A phenylalanine projects from a strand of translation initiation factor IF-2 from the Patescibacteria group, near strand glycines, an aspartate and a loop arginine. A 63-residue minibinder was varied against this surface. All structures, and every verdict on whether binding rose, fell or held, came from computation rather than experiment.

Target: MGSAEAIEASLAKIDTFGVKIKILYRGLGNVTEGDVTRAESSHAKLIAFTVNISPQAEELAREKQVEVKSYQIIYELLNDLKEEIQILVKPDIKRVDLGRIKVLAIFKTGKKDQIIGGQVTKGLIKPHSFVEVMREGEFIAQGQLTQLQSGRQDVDQVEAGNDCGLQYEGKPLIKVGDALEVYQEEKIYHKVK

Starting binder: MDFQVIEIDVEENRAYFEDDDGDEYEATLELEGLSSAELLERALAIARRFRLRFRIPRRARRR

Predicted complex (target, then binder):
């Protein structure tokens, strides 16, 4: 009884970065077939702390493919849970603005892409970036910049003040005079401690 | 590399080019309100400024 409360208190202290831990049932004494059946029905893991698993329960768990883990030491339990939670943690996404391009010419308009000439008016443009198409301050479309050129060569970057050619992938709504707001996304991976 | 303007279609805001290798290109530009001399100058300026690499091996068929 006190052990279950200590485990729950310790779990509450773990920063899970949005992963939810739900305790569906707490029992006293050794693990029974009923505990296994309940875990199977709920698609839950069964944890035995300082108790035994009856032979009947162990056989049923094997038959029903219910995961049962036994622990005698609370830190081993918590470390295992932290590792399992870590697998489920998703990275945060941070927008990183790169720059802006003024569209001066359109060289090709396909069904899902456009080839465009423009001038970088702000920042440092890189290939494989996201693009928001803006017209007179209003959002028109979103897509990707997949290829970037300067001087008839593929380049890794183009600085403000310079011209560039680019391949835009997305709905083909870009017109001459549009502004392209170029950005990337940075994934911030979290470690469960 | 240099370019020759083959055709200018003001109604569609489009110009067509041929480079020194004989490859053809097209571009949508702002052409409305320009004189004949200004049309040619604008088209050539754009072709040279961007040194067209995104080739369209042949012009798209027209209506």
């Amino acid at each position: 009884m006190g052990s279950a409360e200590a485990i729950e208190a310790s779990l509450a202290k773990i920063d899970t970065f949005g992963v939810k831990i739900k305790i569906l049932y707490r029992g006293l004494g050794n693990v029974t077939e009923g505990d296994v059946t309940r875990a199977e029905s709920s698609h839950a893991k069964l944890i035995a702390f300082t108790v035994n698993i009856s032979p009947q329960a162990e056989e049923l768990a094997r038959e029903k493919q219910v995961e049962v883990k036994s622990y005698q030491i609370i830190y081993e339990l918590l470390n295992d849970l932290k590792e399992e939670i870590q697998i489920l943690v998703k990275p945060d996404i941070k927008r990183v603005d790169l720059g802006r391009i003024k569209v001066l010419a359109i060289f090709k308009t396909g069904k899902k892409d456009q080839i465009i000439g423009g001038q970088v008016t702000k920042g440092l443009i890189k290939p494989h970036s996201f693009v928001e198409v803006m017209r007179e301050g209003e959002f028109i479309a979103q897509g990707q910049l997949t290829q970037l050129q300067s001087g008839r060569q593929d380049v890794d970057q183009v600085e403000a003040g310079n011209d560039c050619g680019l391949q835009y992938e997305g709905k083909p709504l870009i017109k001459v005079g549009d502004a392209l707001e170029v950005y990337q996304e940075e994934k911030i991976y979290h470690k469960v401690k | 590399m240099d370019f020759q303007v083959i055709e200018i279609d003001v109604e569609e805001n489009r110009a067509y080019f041929e480079d020194d290798d004989g490859d053809e290109y097209e571009a949508t530009l702002e052409l409305e309100g320009l004189s004949s001399a200004e049309l040619l100058e604008r088209a050539l300026a754009i072709a040279r400024r961007f040194r067209l690499r995104f080739r369209i091996p042949r012009r798209a068929r027209r209506r």

Each step applied one or more swaps to the parent, the best design up to that point.

In the first step, R51M+R53S improved the modelled interface. The starting binder had no reliable placement, whereas the variant docked with the backbones of loop residues M51 and S53 hydrogen-bonded to target R152, and S53 also to G151. Removing positive charges probably eased the approach to that arginine. The variant became the parent.

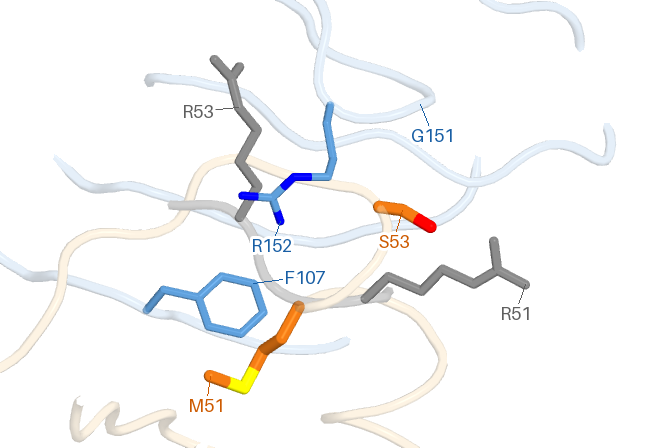
R51M+R53S near target F107, G151 and R152, with old side chains gray, new ones orange and target residues blue. Each close-up shows one of several predicted models, with close polar atoms joined by dashes; the text goes by what most predictions agree on, which may be fewer bonds.

A47F strengthened predicted binding and was kept. The alanine, on the binder's first helix, had made no consistent contact, but the phenylalanine reached target F107, plausibly covering part of that greasy ring. Binder P57 also met F107, while F54 traded target C164 for I115.

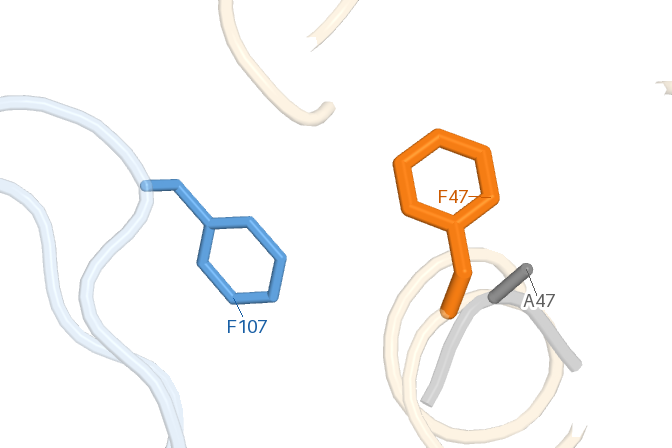
A47F with target F107.

With F47K+F54M, the modelled interface deteriorated sharply, and the parent was retained. Both binder rings had rested against target F107, and loop residue F54 had also touched I115, G117, Q149 and G165. The variant could not be placed reliably. A charged lysine and a flexible methionine were presumably poor substitutes on this largely nonpolar surface, although their effects were not separated.

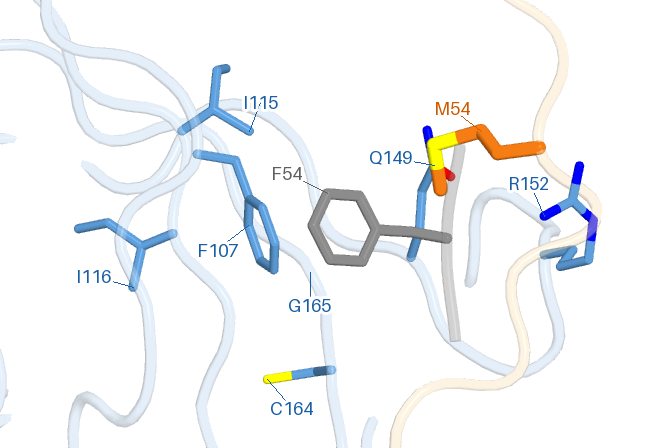
F54M overlaid on the parent's pose, near target F107, I115, Q149 and G165.

L29I+E30A left predicted binding essentially unchanged and was not adopted. Isoleucine lay against target A105 as leucine had, and position 30 only grazed V176 with either side chain, suggesting some tolerance in this binder loop.

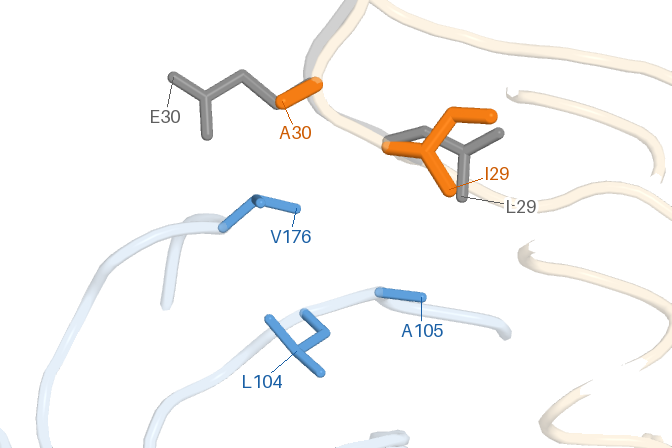
L29I+E30A with target L104, A105 and V176.

F17V+L52P improved the modelled interface and gave the next parent. Position 17, on the binder's second strand, stayed clear of the target. L52 had only brushed target G151 and R152, whereas P52 formed a backbone-to-backbone hydrogen bond with R152. Proline may have stiffened the loop in a useful shape, but neither swap was tested alone. Binder I46 also gained contact with F107, and F54 moved from I115 back to C164.

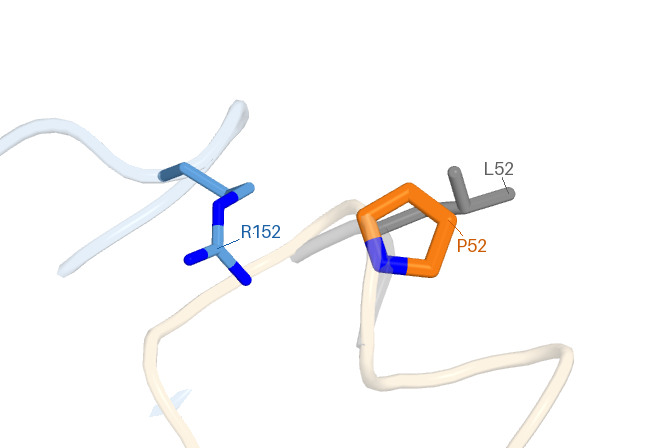
L52P with target R152.

Predicted binding was weaker after F50A, which was discarded. The ring, on the binder's first helix, had covered target L104, F107, G117, G118 and D163; alanine reached only G117. The binder shifted, and S53 lost its backbone bonds to G151 and R152. Glycines leave room above a strand, and in this parent the ring appeared to fill it usefully.

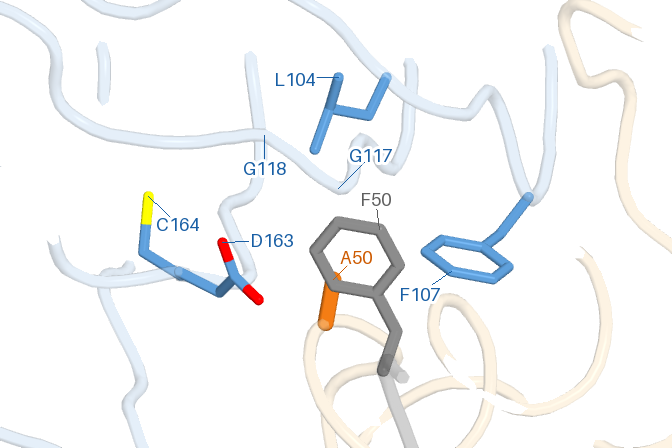
F50A with target L104, F107, G117, G118 and D163.

E26W+E30R+M51G made the modelled interface much worse, so the parent stood. Binder E26 and E30 had made only glancing contact with target F107 and V176, respectively, while M51 had bonded through its backbone to R152. No dependable pose remained. Glycine may have loosened the loop, or the larger side chains may have crowded the target.

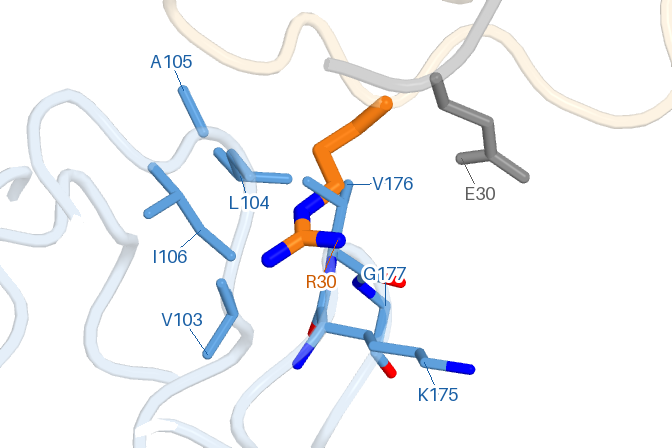
E30R overlaid on the parent's pose, near target L104, A105, I106 and V176.

T28W+F50W greatly weakened predicted binding and was also dropped. T28, on the binder's third strand, had paired backbone to backbone with target I106, and F50 had lain over G117 and G118. The variant had no settled placement, perhaps because one or both tryptophans were too bulky for these close approaches.

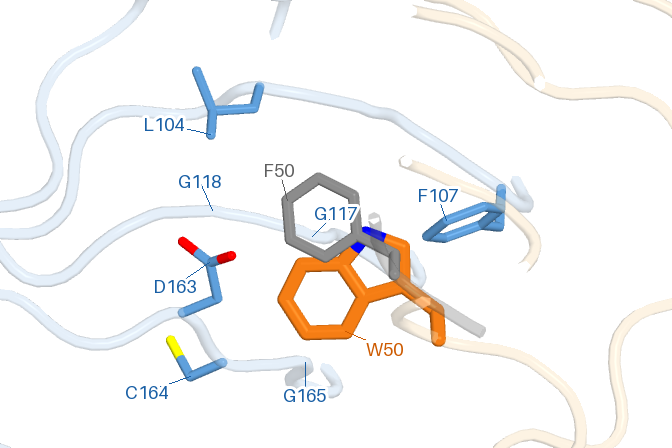
F50W with target L104, F107, G117, G118 and D163.

E32R made no appreciable difference to the modelled interface and was not kept. This binder loop position had no lasting target contact with either charge.

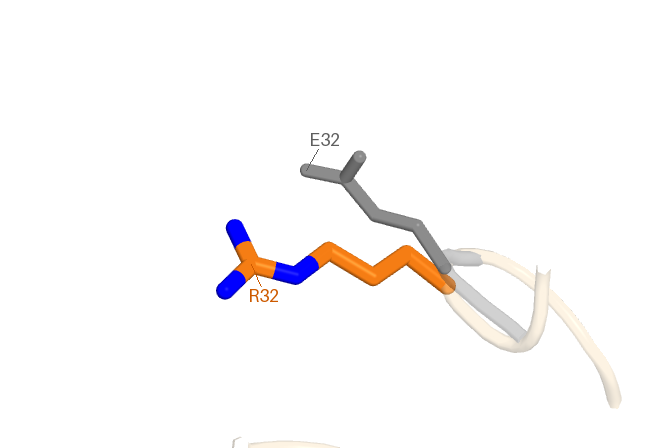
E32R, with no target residue close enough to be drawn.

After R49Y+I56N, predicted binding was far weaker, and the parent remained. R49, on the binder's first helix, had formed a salt bridge with target D163, and loop residue I56 had leaned on F107. Neither replacement held a contact, and the binder shifted. Losing the charge pair, the nonpolar contact or both was the likely cost.

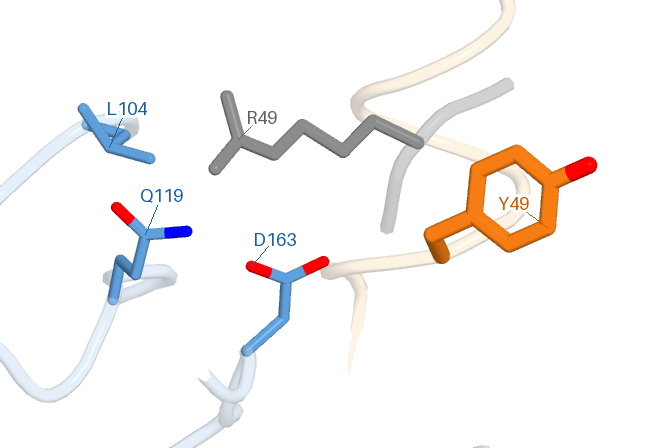
R49Y with target L104, Q119 and D163.

F50H+R55N+I56L improved the modelled interface, and all three swaps were carried forward. H50 kept the ring's contacts with target F107, G117, G118 and D163, gave up L104, and added a hydrogen bond to the G118 backbone. Binder R55 had bonded to Q149 through its backbone but sat near the like-charged R152; neutral N55 lay against I115 instead. Position 56 exchanged contact with F107 for a backbone hydrogen bond to K108.

The binder also shifted, bringing M51 and P52 onto F107. S53 lost the same backbone bonds as with F50A, so these were apparently dispensable. The new bonds and reduced repulsion may each have helped, but no swap could be credited individually.

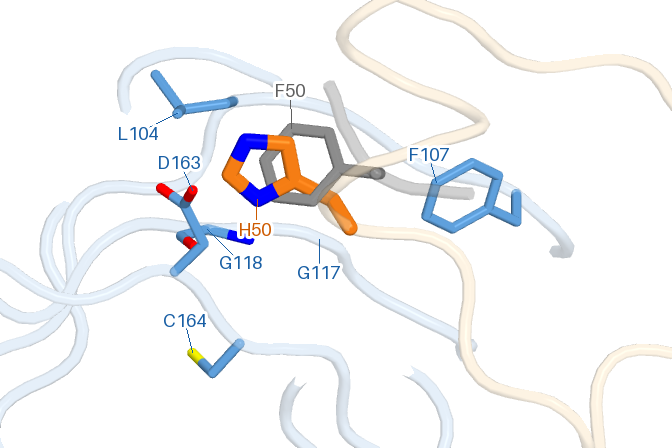
F50H with target L104, F107, G117, G118 and D163.

M51F caused a large deterioration in the modelled interface and was rejected. The backbone bond to target R152 survived, but the ring settled against R152, whereas methionine had touched F107. Binder P52 lost I115 and Q149, and N55 lost I115. The rigid ring seemed to displace the loop where a flexible chain had fitted.

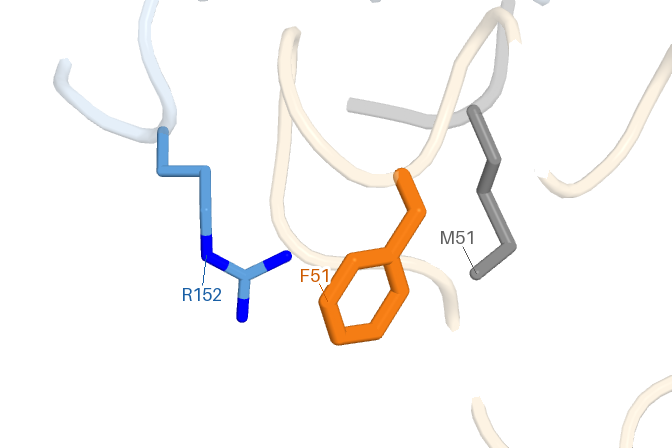
M51F near target R152, with the parent overlaid on the new pose.

Predicted binding held steady with N55V, and the parent was unchanged. Valine kept the contact with target I115 and added F107, an extra nonpolar contact that brought no evident gain.

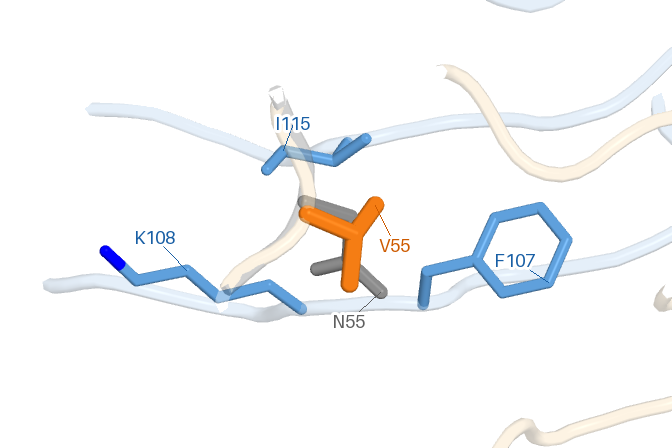
N55V with target F107, K108 and I115.

F3Y+E30A+H50A left the modelled interface about level and was not adopted. Y3, on the binder's first strand, gained a hydrogen bond to target R152, although M51 lost its own. Position 30 still only skimmed L104 and V176. A50 retained just G117, giving up the bond to G118. The tyrosine and new contacts from binder T28 and L29 may have compensated, or the ring may have mattered less in this pose.

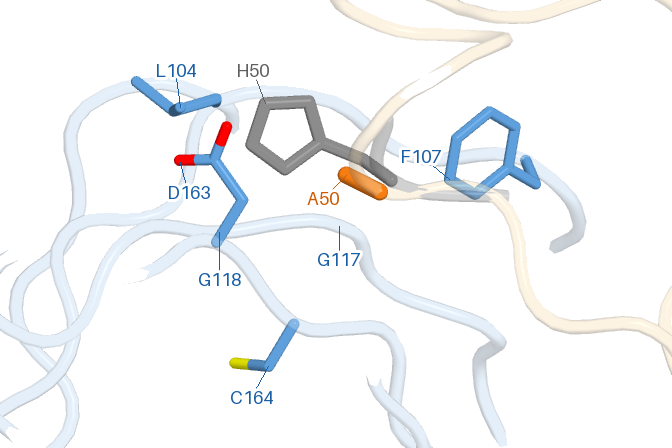
H50A with target L104, F107, G117, G118 and D163.

With V10R+E30A, predicted binding was again similar, and the parent stayed. Binder loop position 10 remained away from the target, and position 30 was marginal to L104 and V176 with or without its charge.

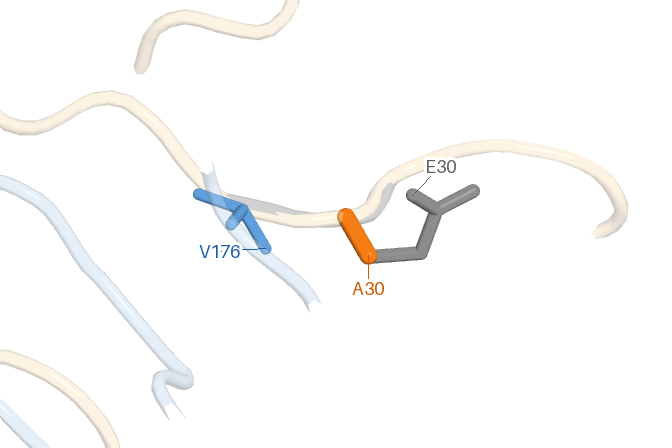
E30A with target V176.

D23Y+A45S+H50A preserved the modelled interface at roughly the parent's level and was not kept. Positions 23 and 45, on the binder's third strand and first helix, made no regular target contact before or after. A50 again touched only G117, while binder L29 gained A105 and N55 gained F107. The contacts did not fully explain why alanine was tolerated here when F50A had been costly.

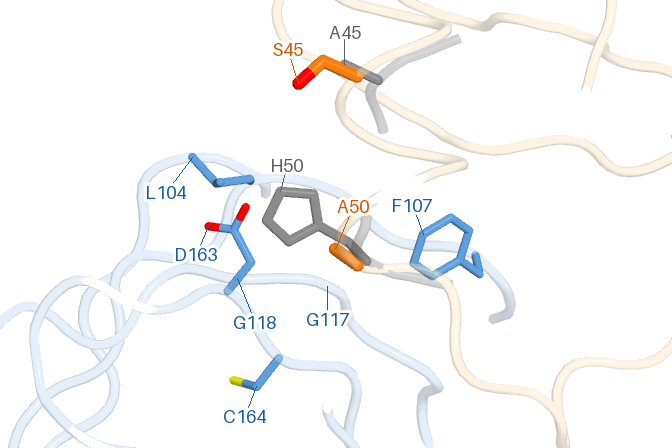
H50A+A45S with target L104, F107, G117, G118 and D163.

The best design was therefore the one produced by F50H+R55N+I56L. It carried F17V+A47F+F50H+R51M+L52P+R53S+R55N+I56L relative to the start, and its modelled interface was far better and confidently placed.

Best binder: MDFQVIEIDVEENRAYVEDDDGDEYEATLELEGLSSAELLERALAIFRRHMPSFNLPRRARRR

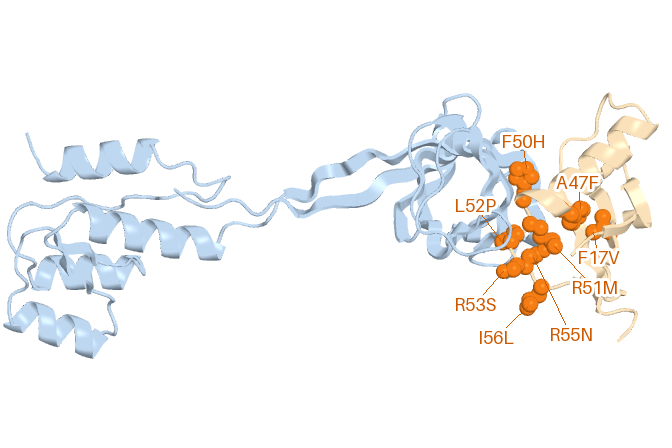
The whole final complex, with the target pale blue, the binder pale orange and side chains differing from the start as orange spheres.

Overall, the predictions favored surrounding target F107, chiefly with nonpolar side chains: binder A27, I46, F47, M51 and P52. The clearest single-swap evidence supported phenylalanine over alanine at 47 and methionine over phenylalanine at 51. Binder F54 covered a neighbouring patch spanning target I115, Q147, Q149, L166 and Q167. Over target G117 and G118, binder position 50 suited a single ring, histidine or phenylalanine, although alanine was tolerated in later combinations.

Polar contacts framed this core: binder T28 paired with the target I106 backbone, M51 and L56 bonded through their backbones to R152 and K108, S53 bonded to Q149, and R49 lay against the acidic D163. The predictions favored neutral residues at binder positions 51, 53 and 55, near target R152. They disfavored phenylalanine at 51 and, with individual blame unresolved, combinations that put tryptophan at 28 and 50, introduced glycine at 51, removed the rings at 47 and 54, or replaced R49 and the nonpolar side chain at 56.